# Tuning a minibinder against a phage envelope protein

The target was a phage envelope protein from Enterobacteriaceae, possibly one domain of it.

Target sequence: MELLDMLRDYFEQVRSNSDFLSFLKELRSNNISYYIYFVSTGNVKFVTTTDAFVSMKSNRTILRVNSATCAGKVRLAARRHFTGVTTYDQYCRELARAGVFKWVVDLSDNTRQYWSQDNTILHVENVIQPR

Starting binder: MTIEVKVDDYRVEIPLPDASDDGDRVVSGFLREVKNFSRERIAILKQALKAMLEAYADPGSGKPSPAAFTPKEREVLQRVLEEVQKLL

Folding the sequences together gives this model.
Amino acid sequence: MELLDMLRDYFEQVRSNSDFLSFLKELRSNNISYYIYFVSTGNVKFVTTTDAFVSMKSNRTILRVNSATCAGKVRLAARRHFTGVTTYDQYCRELARAGVFKWVVDLSDNTRQYWSQDNTILHVENVIQPR
Amino acid sequence: MTIEVKVDDYRVEIPLPDASDDGDRVVSGFLREVKNFSRERIAILKQALKAMLEAYADPGSGKPSPAAFTPKEREVLQRVLEEVQKLL
């Protein structure tokens, strides 16, 4: 599918901030309201404005998400990644150690929400300036 | 049809039931396969099952998506998740 191919290209190849803003544009043009990245599996679920969805499987190694959570570690992992210190793989591993089970990018309010496996929000940031 | 869960270098497959399958046999067969896993592997398996259940759940306001687990598949996988949790 065209949308699935675009999403796969983003998560496999795109790492810059300008590429992310272009990705958000493509998501909006395809009526995506939000997506969920699952830290443990690397799977991604995209949900449209009409609640249709597509789920994209990952071949990534499964990461154990720590049952103990620490919001400070989540904020640090995000800051390190979005200031260019860590790779995407390192970002995911740091998030898993901080107790992040999934993150949600919500296109209606331009947020990224980091969630624990017991559905507690650990950190929220703006995707235009993720800090 | 099966769901593959990769834990380290080991692969576990969960057969997805059709409407006529005995869910108890599916759950029991899976538990026999994983009974000797370490606690670490069981913890990883639990989290992968939780993620898959959410990844293929209908968001809840439209017509059922053909990509979603059927009610029977969802019931069986939720039972597997519950039994896996008891091993921890």

All structures and binding outcomes described here were computed, and none was measured.

## The helix and the loop after it

The first mutant combined E40L and S61Q, and its predicted binding was much weaker than that of the starting design. Binder E40, on helix 2, had formed a salt bridge with target R64, while binder S61, in the following loop, only grazed target D51. Leucine cannot pair with a positive charge, which may have contributed, but the mutant could not be placed reliably on the target and neither change was tested alone.

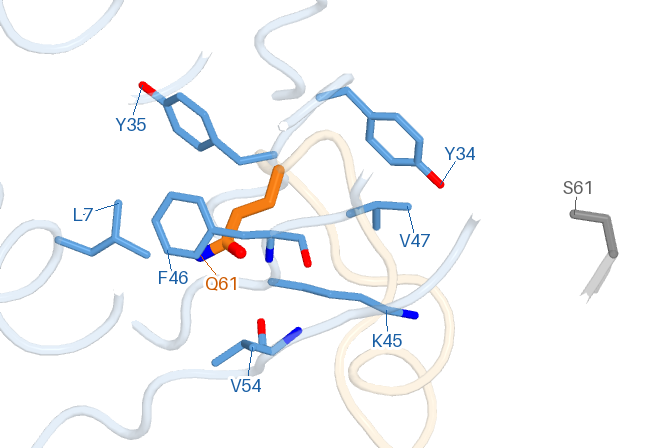
S61Q overlaid on the earlier pose near target Y34, K45 and V47, with the old side chain gray, the new one orange and target residues blue. These views use one predicted model apiece and draw its polar contacts as dashes; the discussion ignores those that don't recur across predictions.

A51R with A57V came out far behind the start in the prediction. Binder A51 had nestled against target F38 and F101, and binder A57 had hydrogen-bonded to target K45 through its backbone. No dependable complex emerged. A long, charged arginine plausibly fitted poorly where a methyl group had met aromatic rings, although the valine may have shared the blame.

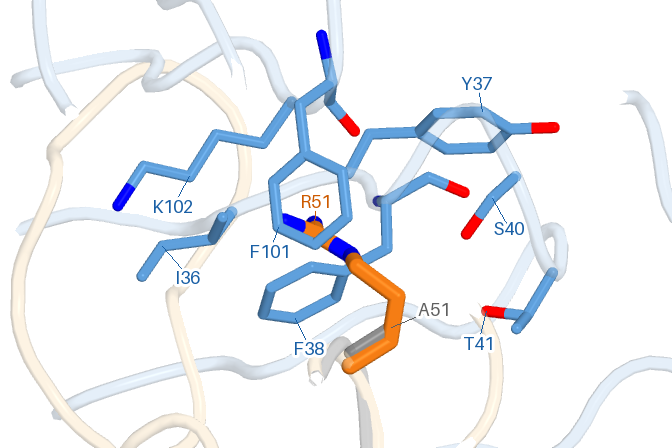
A51R superimposed on the earlier pose, beside target F38, F101 and K102.

A68V, on its own, made the design much less likely to bind, by the model. This loop alanine had rested on target F53. Valine is also hydrophobic, but it branches right next to the backbone and probably needed more room than the site offered. The mutant's position was too uncertain to confirm a clash.

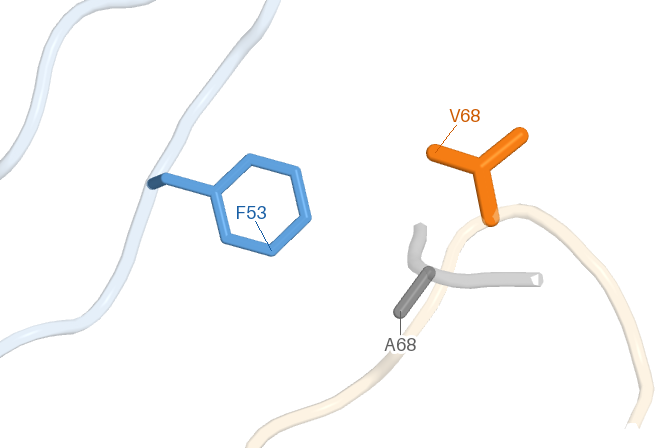
A68V next to target F53.

A55Q was expected to enhance affinity, and this mutant became the current lead. Near the end of helix 2, binder A55 had touched target F38 and made a backbone hydrogen bond to target S55. Glutamine kept the F38 contact, lay against target N43 and S55, and hydrogen-bonded to N43, though the bond to S55 was gone. Its length and amide tip apparently let it reach polar surface that alanine could not.

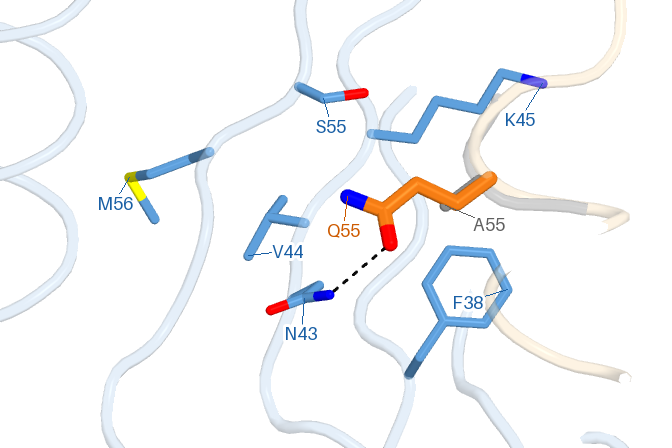
A55Q among target F38, N43, K45 and S55.

## The first strand and the helix-loop face

Adding V5L and E54D to the current lead made predicted binding much weaker. On strand 1, binder V5 had sat against target I62, which leucine only brushed. On helix 2, aspartate retained E54's contact with target F38 and its backbone bond to target K45, but lost both packing and the salt bridge with target K102. Being one carbon shorter, it probably could not reach the lysine. Elsewhere, binder A48 gained contact with I62, but binder K50 lost its hydrogen bond to the backbone of target Q117, and binder A67 and A68 came away from target F53.

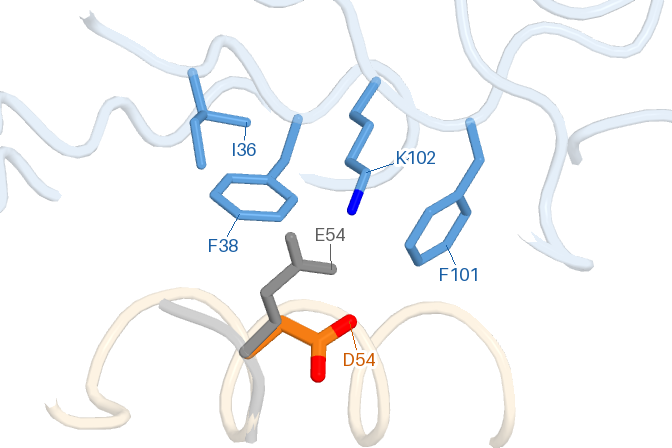
E54D with target I36, F38, F101 and K102.

V5L paired with P59L came out ahead in the prediction, and both changes joined Q55 in the current lead. In the binder loop, leucine kept proline's contacts with target V47 and D51 but gave up target F53. Binder L5 again only skimmed target I62, while binder V7 and A48 settled against it and the A48 backbone bonded to target S40. Binder E40 lost its salt bridge to target R64, and binder K50 its bond to target Q117.

Replacing a rigid proline may have let the binder seat itself differently, though neither change was isolated. Because V5L was tolerated here, E54D looked like the likelier problem in the previous mutant.

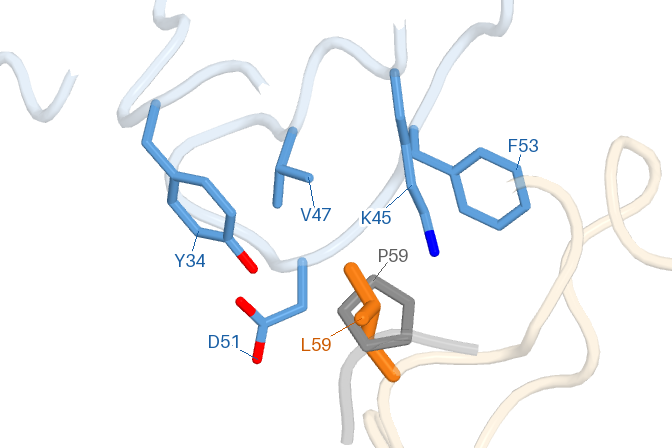
P59L near target V47, D51 and F53.

With D8N and E54V, the model rated binding far less likely than for the current lead. Binder D8, in a loop, had made only glancing contact with target T61, whereas binder E54 had lain against target F38 and paired with target K102. Valine offers neither glutamate's reach nor its charge, making it the stronger suspect, but there was no trustworthy structure to inspect.

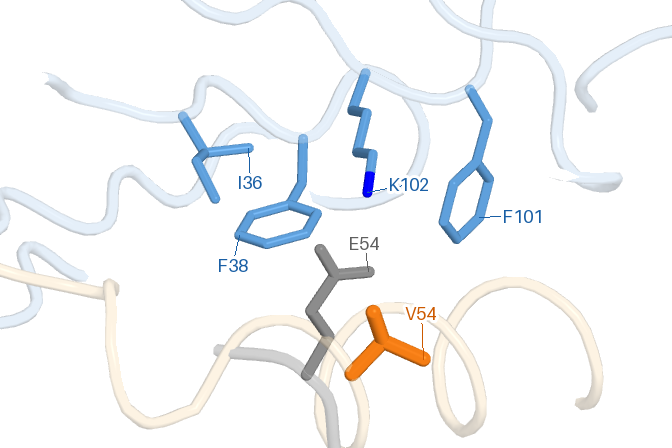
E54V laid over the earlier pose, with target F38, F101 and K102.

A48K plus E54T was expected to reduce affinity sharply. Binder A48 had sat close against target I62 with its backbone bonded to target S40, a spot that may have been too tight for lysine. Threonine, meanwhile, could not replace the salt bridge to target K102. No reliable binding arrangement was found, and either change could have been responsible.

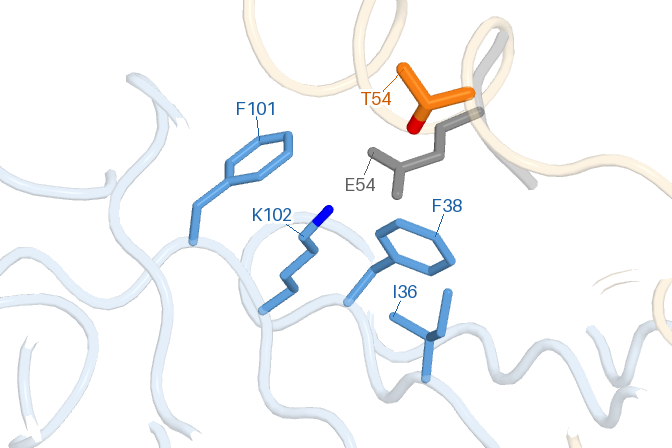
E54T overlaid on the earlier pose beside target I36, F38 and K102.

## Loop packing and the rim of the interface

A68V was tried again, now on the current lead, and predicted binding fell steeply. Binder A68 had still been resting on target F53, and once more the valine version could not be placed with confidence. The same result in two backgrounds strengthened the inference that this position had little room to spare.

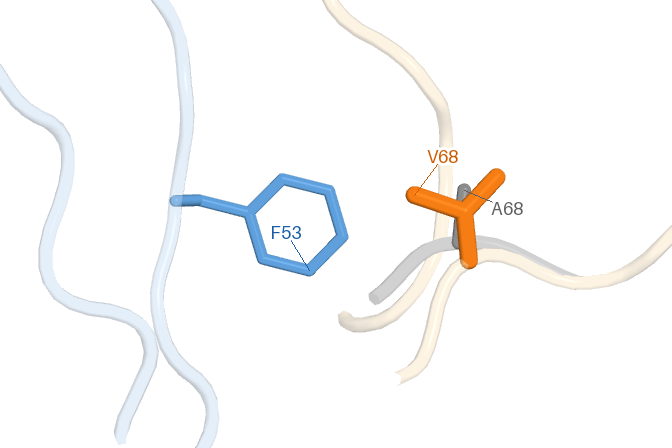
A68V and the ring of target F53.

K46R left predicted binding essentially unchanged and was not kept. Neither lysine nor arginine at this helix 2 position made a consistent contact with the target, and the swap preserved the charge. The salt bridge between binder E40 and target R64 reappeared without any clear benefit.

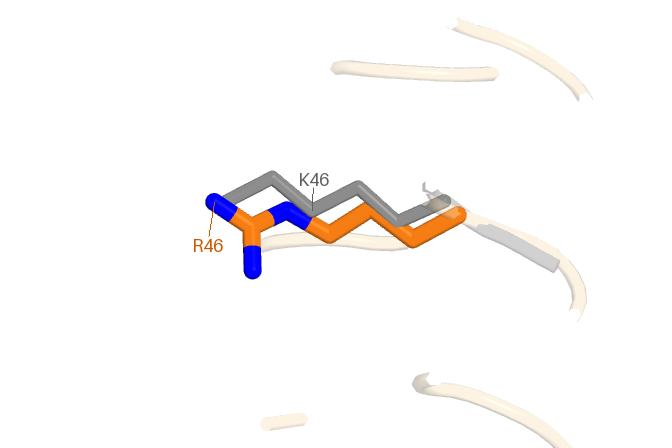
K46R on the binder, with no target residue near enough to draw.

The mutant carrying D8T and E40D finished far behind the current lead in the prediction. Before and after, binder position 8 barely reached target T61, and binder position 40 barely reached target R64. The only contact lost was the backbone hydrogen bond from binder A48 to target S40, so the contacts did not readily explain so large a drop.

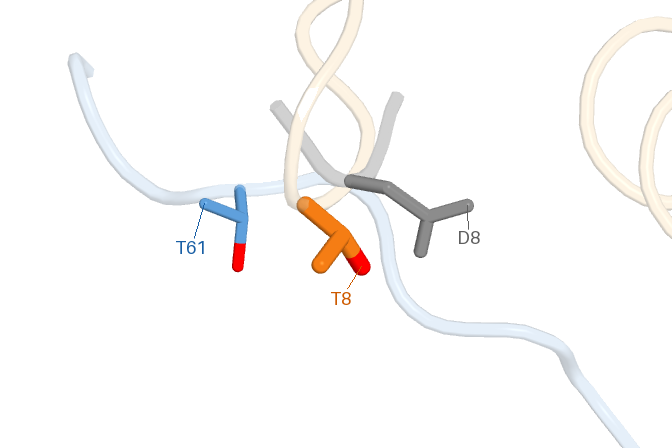
D8T alongside target T61.

## Around the target's phenylalanines and exposed backbone

K50I together with D67's introduction in place of alanine, A67D, gave stronger predicted binding, and both were carried into the current lead. Binder K50 had only brushed target F101, whereas isoleucine packed against the ring, a natural match for a hydrophobic side chain. Binder D67 kept alanine's contact with target F53 and added a hydrogen bond to the backbone of target S55. Nearby, binder S65 gained one to the F53 backbone. Better packing on the helix and firmer anchoring of the loop could both have helped, but their shares could not be separated.

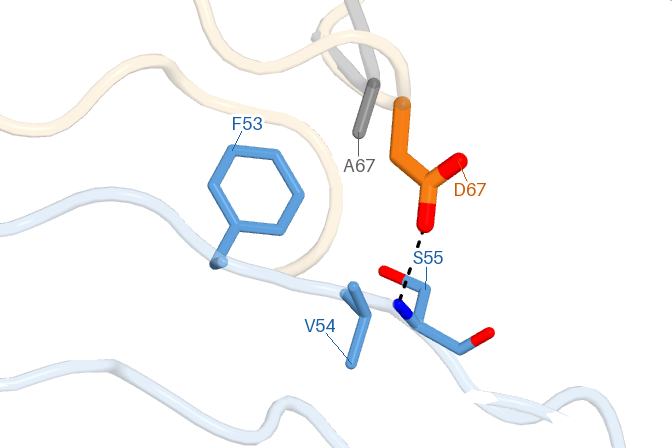
A67D along target F53, V54 and S55.

For A48T with Y56I, the expected result was a large loss of affinity. Binder A48 had fitted against target S40 and I62, and binder Y56, at the end of helix 2, had leaned on target S55. Both replacements branch near the backbone, which tends to suit helices poorly and could have crowded these contacts. Without a credible model of the complex, that remained a guess.

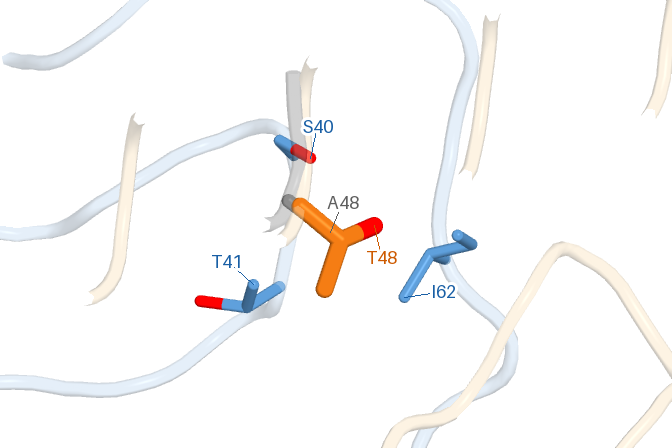
A48T superimposed on the earlier pose near target S40, T41 and I62.

K6Y and I44A made the design much less likely to bind, by the model. Binder K6, on strand 1, had lain along target N59 and T61, hydrogen-bonded to the N59 backbone, and paired backbone to backbone with target I62. Binder I44 had covered target I62 and R64 from helix 2. Alanine would remove much of that packing, and a bulky tyrosine might disturb the strand. The mutant had no well-defined placement to distinguish these explanations.

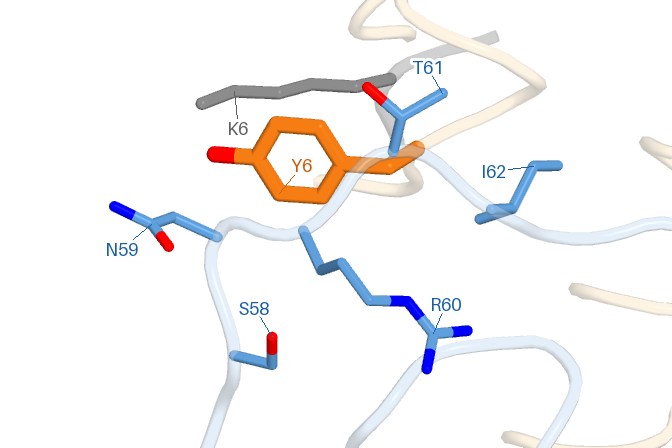
K6Y laid over the earlier pose, with target N59, T61 and I62.

## The loop across the target's sheet

Predicted binding was weaker with L59K and D67H, so the current lead stayed. Binder K59 found a hydrogen bond to target Y34 and still touched target D51, but gave up leucine's hydrophobic contact with target V47. Binder H67 remained on target F53 but lacked aspartate's bond to the backbone of target S55, and binder S65 lost its bond to the F53 backbone. The new hydrogen bond apparently did not make up for these losses.

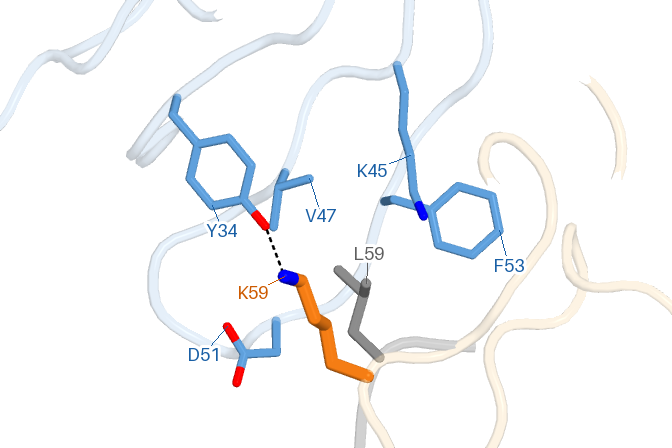
L59K among target Y34, V47 and D51.

A57M came out about level with the current lead in the prediction and was not adopted. Both residues hydrogen-bonded to target K45 through the binder's backbone, and methionine added no contact. That probably explained why the longer side chain made so little difference.

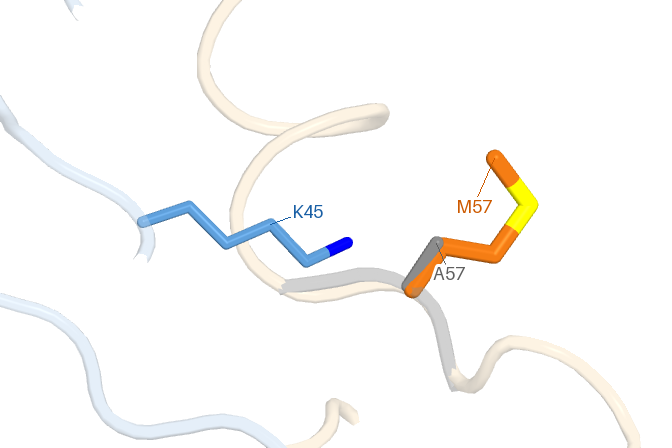
A57M beside target K45.

## The interface as a whole

The best design overall carried V5L, K50I, A55Q, P59L and A67D. It came out far ahead of the start in the prediction, with a confidently modelled interface.

Final binder: MTIELKVDDYRVEIPLPDASDDGDRVVSGFLREVKNFSRERIAILKQALIAMLEQYADLGSGKPSPDAFTPKEREVLQRVLEEVQKLL

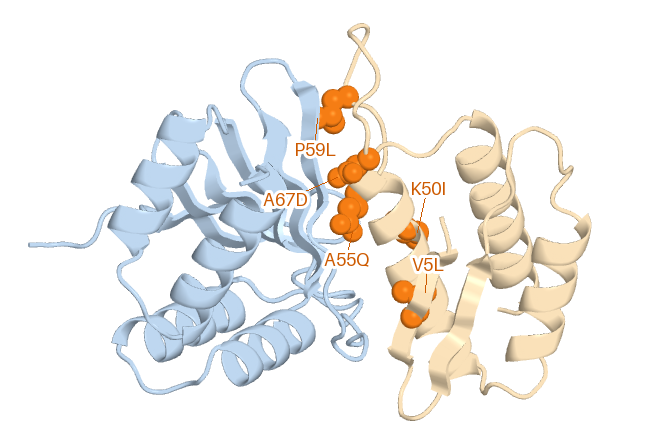
The final complex, with the target pale blue, the binder pale orange and side chains that differ from the start as orange spheres.

The predictions favored a helix that covered target F38 and F101 with hydrophobic I50 and small A51, backed by long polar side chains: binder E54 reaching target K102, and binder Q55 reaching target N43. A55Q was the only gain traced to a single change. Around target I62, the favored design used hydrophobic V7 and I44, small A48 and the backbone of K6, while binder Q47 hydrogen-bonded to target V65 and Q117. In the loop, it placed leucine at 59 against target V47, alanine at 68 against target F53, and polar S65 and D67 where they could bond to the target's backbone.

The clearest thing to avoid was valine at binder position 68. Every mutant that replaced E54 or E40, enlarged A48 or A51, or trimmed I44 also fell far behind in the prediction, though each carried a second change. Overall, the predictions favored small residues where the surfaces met closely, hydrophobic ones over target F101 and V47, and polar side chains long enough to reach their partners.